User: The target is a Barstar family protein from Caldilineaceae bacterium.

Target sequence: MIPRLKSDTSNPVERILAGELAPGLYRLRSELNADHIVAPLNKVGWRGFYIEGQIVENKADFLRIAGAAMSFPDYSGQNWDAFEESIRDLGWVRAAGYVLIYDNVWYFPRQDRAAWREARSILADAVDFWAKDGTPFYVFLRHTWWYAHDLPRI

Starting binder: MDDDDEDDEEKERRLTRLALRLDRAYNAMMALLESSGGDGEEEKEALTEIYQAIEDLAERMALQ

Reply: All structures and binding effects discussed here are computed predictions, and none is a measurement.

User: What does A62Y do in the binder's second helix?

Reply: A62 rests against the target's W146. With tyrosine, computed binding goes up. Y62 keeps that contact and also reaches the target's H149, so the larger ring probably covers surface that alanine leaves open. This variant becomes the parent sequence.

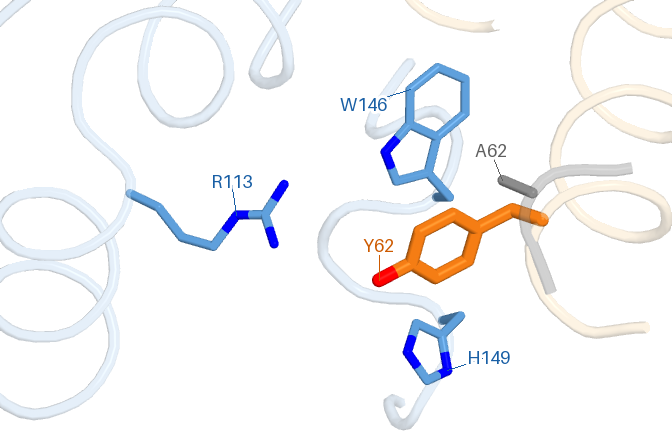
A62Y beside target R113, W146 and H149, with the old side chain in gray, the new one in orange and target residues in blue. Dashes in these pictures mark polar contacts in a single prediction; a bond that most other predictions lack is treated as absent in the text.

User: What about E42L, in the same helix?

Reply: E42 only grazes the target's R4. Predicted affinity is essentially unchanged, so the parent sequence stays. Leucine is just as marginal a neighbor to R4, which suggests the negative charge contributes little here.

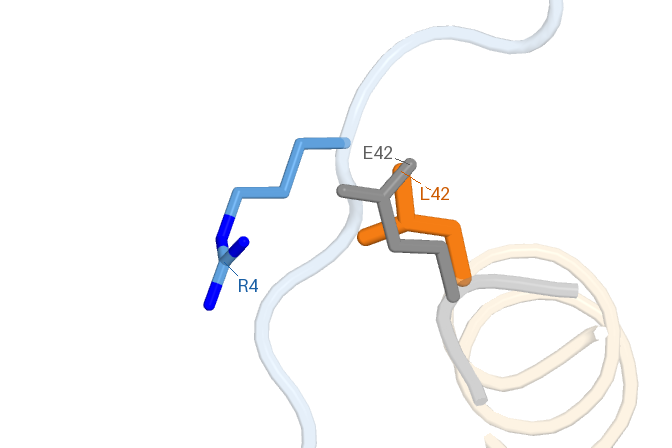
E42L near target R4.

User: What happens with E49D?

Reply: E49, in the second helix, lies against the target's loop residues L5 and K6 and hydrogen-bonds to the backbone of S7. The variant comes out level in the prediction and is not kept. Aspartate adds hydrogen bonds to the K6 backbone and to S7, but these bring no net gain, perhaps because they compete with water.

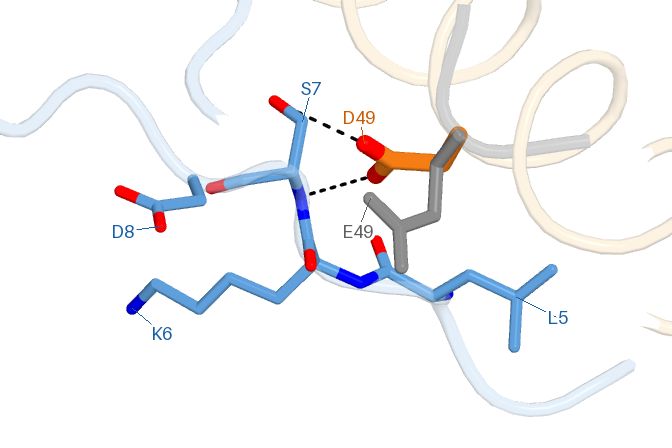
E49D with target L5, K6, S7 and D8.

User: How does Y51H fare?

Reply: Y51, also in the second helix, packs against the target's H143 and W145 and hydrogen-bonds to W145. Computed binding goes down, and tyrosine stays. Histidine hardly reaches either residue. Binder I54 picks up contact with W145, but binder N27, Q52 and E55 each lose a hydrogen bond to the target. Tyrosine's longer reach likely helps seat this helix against the loop.

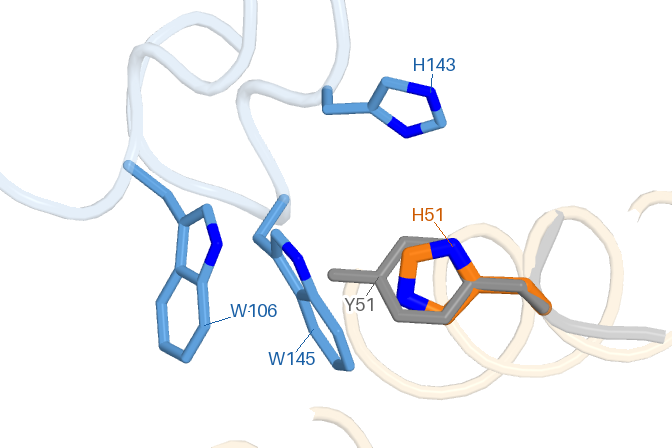
Y51H with target W106, H143 and W145.

User: And Q52Y, next door?

Reply: Q52 sits against the target's R29 and E31, hydrogen-bonding to E31 and the R29 backbone. Predicted affinity is lower, so the substitution is dropped. Tyrosine still touches both residues, but its backbone partner becomes target S30. Hydrogen bonds from binder E12, N27 and E55 disappear, including the one from E55 to target H143. The ring may nudge the rest of the interface out of line.

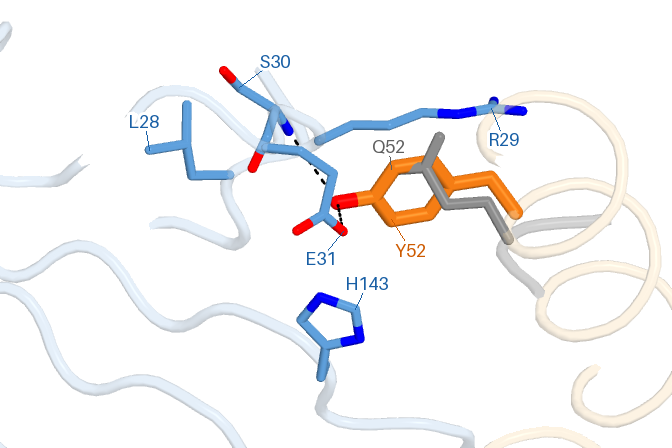
Q52Y with target R29, S30, E31 and H143.

User: What does E49Q do?

Reply: The parent's E49 contacts target L5, K6 and the S7 backbone. Computed binding holds steady, and the parent sequence is retained. Glutamine keeps the packing and hydrogen-bonds to the K6 backbone instead, while binder I50 gains contact with L5. The charge appears dispensable, even beside a lysine.

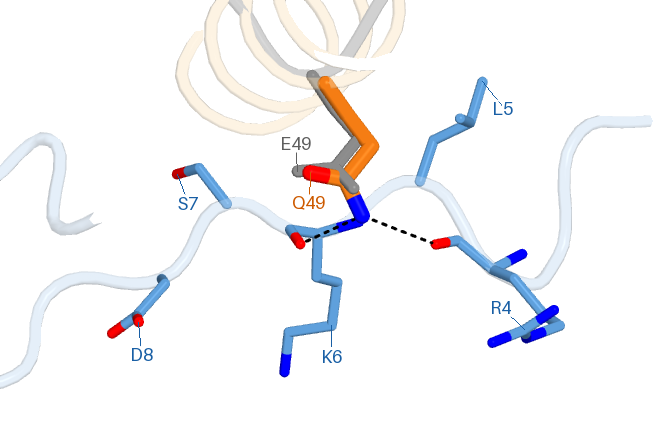
E49Q with target R4, L5, K6 and S7.

User: What about A19F+E55L?

Reply: A19, in the first helix, nestles against the target's W106, W145 and W146. E55, in the second, packs against target H143 and W145 and hydrogen-bonds to H143 and the backbone of T144 and W145. The variant comes out far behind in the prediction and is discarded. No reliable bound arrangement emerges, so there are no new contacts to read. Phenylalanine could crowd the tryptophans, and leucine's side chain cannot form hydrogen bonds, but the two effects cannot be separated.

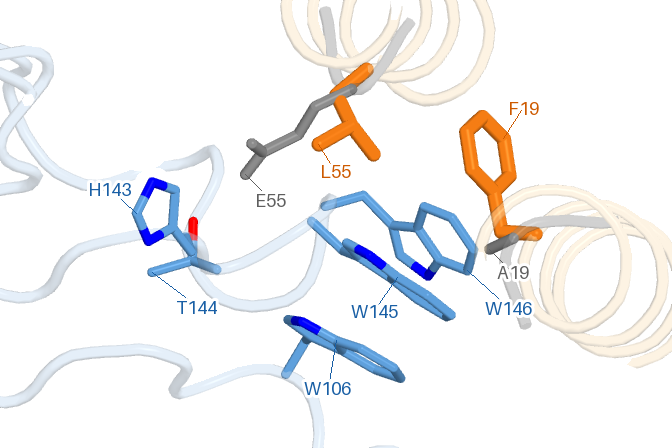
A19F+E55L with target W106, H143, T144, W145 and W146.

User: How does E49W compare?

Reply: It replaces the same glutamate beside target L5, K6 and S7. Predicted affinity is about the same, so E49 remains. Tryptophan packs against L5 and K6 and hydrogen-bonds to S7 through its own backbone. With short, neutral and bulky replacements all tolerated, this position seems to have room to spare and little preference.

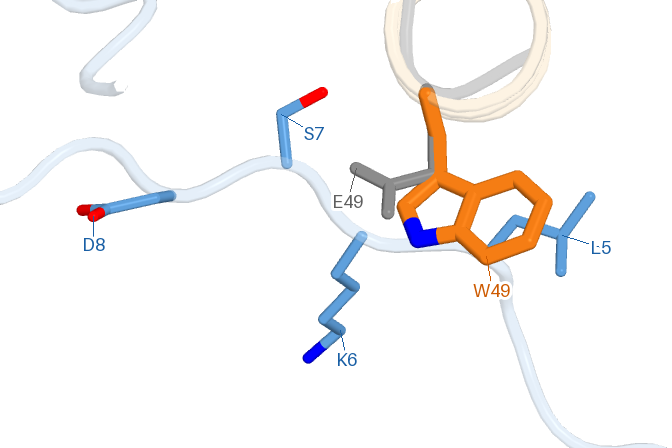
E49W with target L5, K6, S7 and D8.

User: What comes of N27H+T48I?

Reply: N27, in the first helix, hydrogen-bonds to the target's Q54, and T48, in the second, touches target E31. The pair draws even in the prediction and is not carried forward. H27 keeps the hydrogen bond and adds packing against Q54, while I48 still meets E31. Meanwhile, binder E12 loses its hydrogen bond to target W146, and binder L20 its contact with target R110. Small gains and losses may cancel.

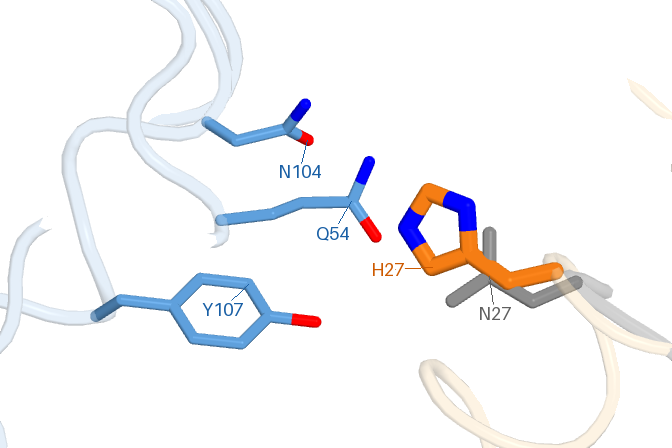
N27H with target Q54, N104 and Y107.

User: And E42D?

Reply: E42 has only its glancing contact with target R4. Computed binding hardly moves, leaving the parent sequence in place. The shorter aspartate has no lasting contact with the target. Together with the leucine result, that suggests position 42 lies outside the working interface.

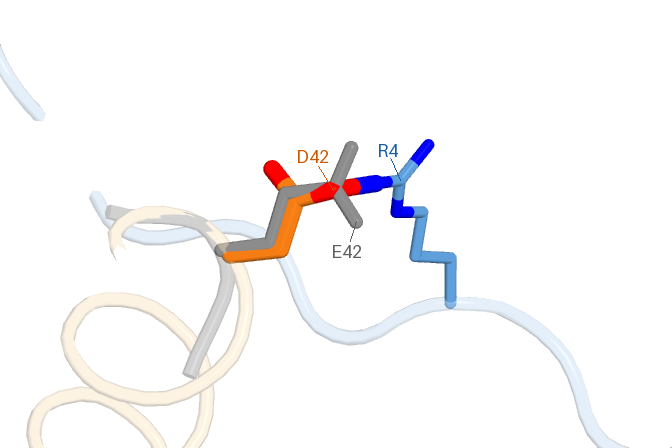
E42D near target R4.

User: What does T16L+L20M do?

Reply: Both sit in the first helix, where T16 just brushes the target's W146 and Y147, and L20 packs against target W106 and R110. Predicted affinity is higher, and this variant becomes the parent sequence, with Y62 retained. L16 now packs against R110 and W146, while M20 keeps the partners leucine had. A larger nonpolar side chain at 16 plausibly fills space between the tryptophan ring and the arginine's hydrocarbon stem, though neither substitution is tested alone.

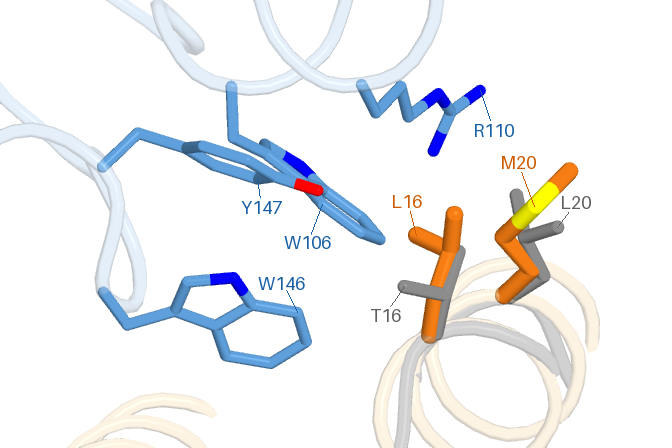
T16L+L20M with target W106, R110, W146 and Y147.

User: How about I54Y+E55L?

Reply: Binder I54 leans on the target's W145, and E55 hydrogen-bonds to target H143 and the T144 and W145 backbone. Computed binding goes down sharply, so neither substitution is kept. The prediction finds no dependable placement for the binder. E55L is shared with the A19F variant, which casts suspicion on losing the glutamate, although tyrosine at 54 could also be too bulky.

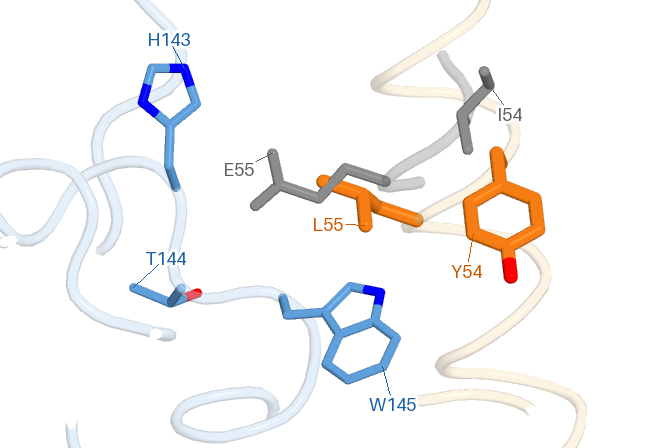
I54Y+E55L with target H143, T144 and W145.

User: What happens with D23H?

Reply: D23, in the first helix, lies against the target's W106 and Y107 and hydrogen-bonds to Y107. The variant comes out behind in the prediction, and aspartate stays. Histidine preserves those contacts and even adds a hydrogen bond to target Q54, while binder E49 and Q52 lose some packing. The local contacts do not explain the drop. Losing a negative charge near target R110 is one possibility.

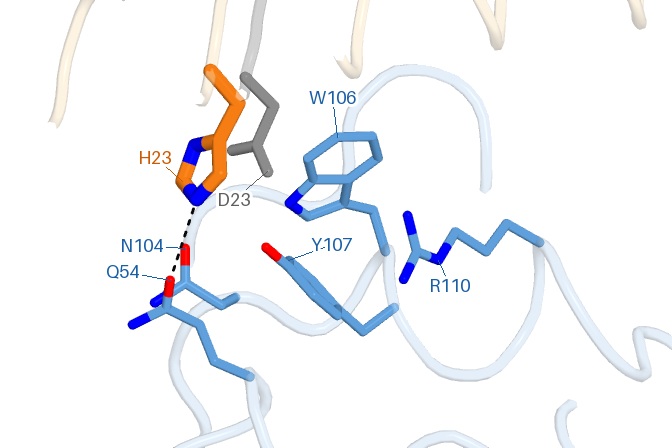
D23H with target Q54, W106, Y107 and R110.

User: What about A58L+Y62V?

Reply: In the second helix, A58 sits against the target's W145 and W146, and Y62 covers target W146 and H149. Predicted affinity is much lower, and the parent sequence stands. Both new residues touch only W146. In the first helix, binder L15, A19 and D23 lose packing against target W146, W106 and Y107, respectively. Leucine may wedge the binder away, while valine gives up the H149 contact, but their shares of the loss are unknown.

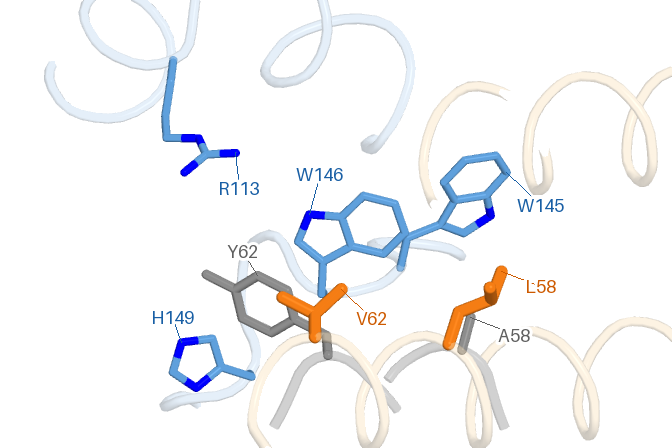
A58L+Y62V with target W145, W146 and H149.

User: How does L22F+Q52Y do?

Reply: L22, in the first helix, has no consistent target contact, and Q52 hydrogen-bonds to target E31 and the R29 backbone. Computed binding is roughly unchanged, so the pair is not adopted. F22 reaches target W145, and Y52 packs against target R29, S30 and H143, with a hydrogen bond to the S30 backbone. Since Q52Y alone lowers predicted affinity, F22 may be compensating. However, the parent sequence now also carries L16 and M20, so the comparison is indirect.

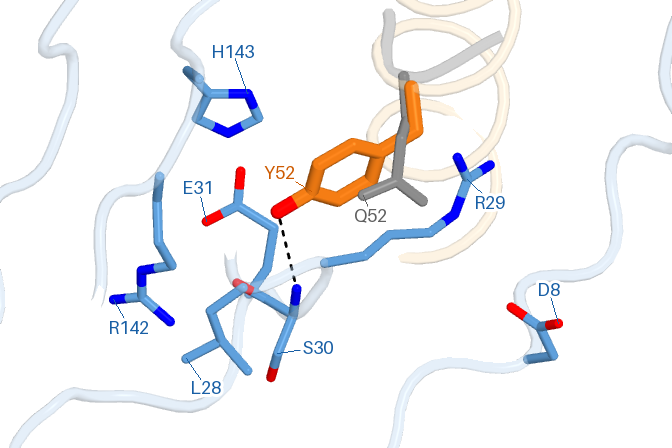
Q52Y with target R29, S30, E31 and H143.

User: What does E55D do?

Reply: E55 hydrogen-bonds to target H143 and the backbone of T144 and W145. With aspartate, computed binding goes down a long way, and glutamate is retained. D55 still touches W145 and forms a salt bridge with target R153, but the original hydrogen bonds are gone. Binder A19, M20 and D23 also lose contacts with the target helix running from W106 to R110. Charge alone seems insufficient: the carboxylate probably needs glutamate's extra carbon to reach the loop.

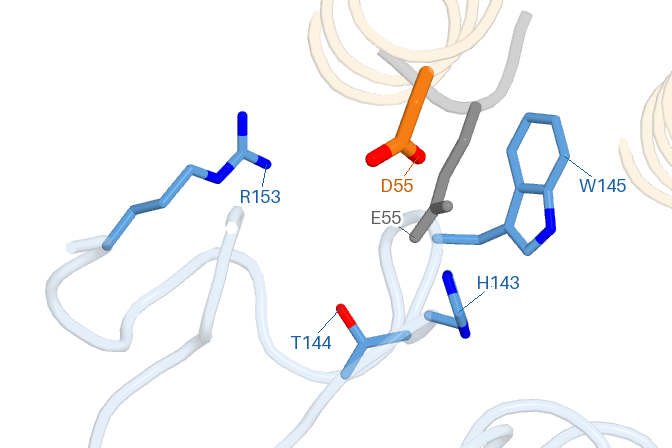
E55D with target H143, T144, W145 and R153.

User: And E55L+L63I?

Reply: E55 bonds to the target loop from H143 to W145, and L63, at the end of the second helix, touches target H149. This variant falls far behind in the prediction and is set aside. It yields no trustworthy bound structure, like every variant containing E55L. That substitution never appears alone, but the pattern and the E55D result point to the lost hydrogen bonds as the likely cause.

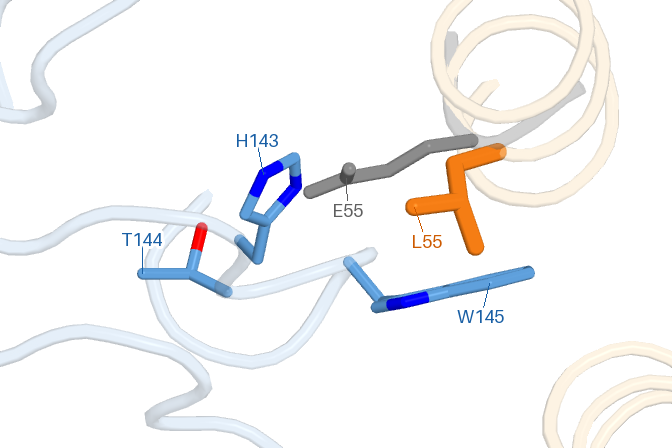
E55L overlaid on the earlier design's pose, with target H143, T144 and W145.

User: Which design is best overall, and what does this target want from a binder?

Reply: The best is T16L+L20M+A62Y, with higher predicted affinity than the starting binder and a confidently modelled interface.

Final binder: MDDDDEDDEEKERRLLRLAMRLDRAYNAMMALLESSGGDGEEEKEALTEIYQAIEDLAERMYLQ

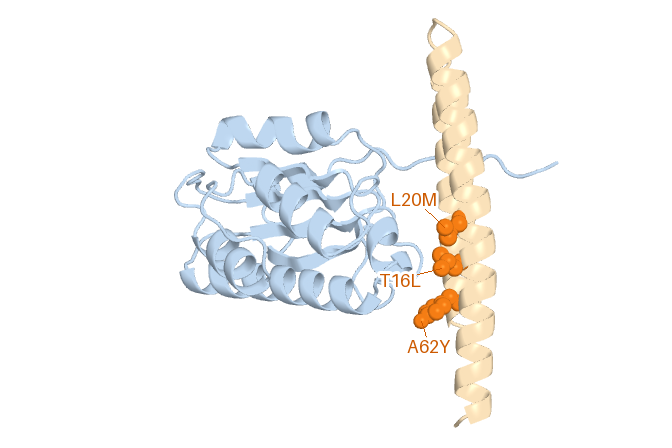
The final complex, with the target in pale blue, the binder in pale orange and side chains that differ from the start as orange spheres.

The predictions favor a binder that grips the target loop from H143 to H149, with glutamate at 55 to hydrogen-bond to it and tyrosine at 51 against H143 and W145. They also favor fuller coverage around target W146 and R110, through tyrosine at 62 and the pairing of leucine at 16 with methionine at 20. Aspartate at 23 and glutamine at 52 are the preferred polar partners for target Y107 and the R29 to E31 loop. Alanine is the safer choice at 19 and 58, close against the tryptophans, though larger residues there are tested only alongside other substitutions.

Binder E12, D56 and E59 form modelled salt bridges with target arginines, but their importance is untested. Positions 42 and 49 tolerate every replacement tried without a predicted gain. Above all, the predictions argue against shortening E55 or making it nonpolar, and they also disfavor histidine at 23 or 51.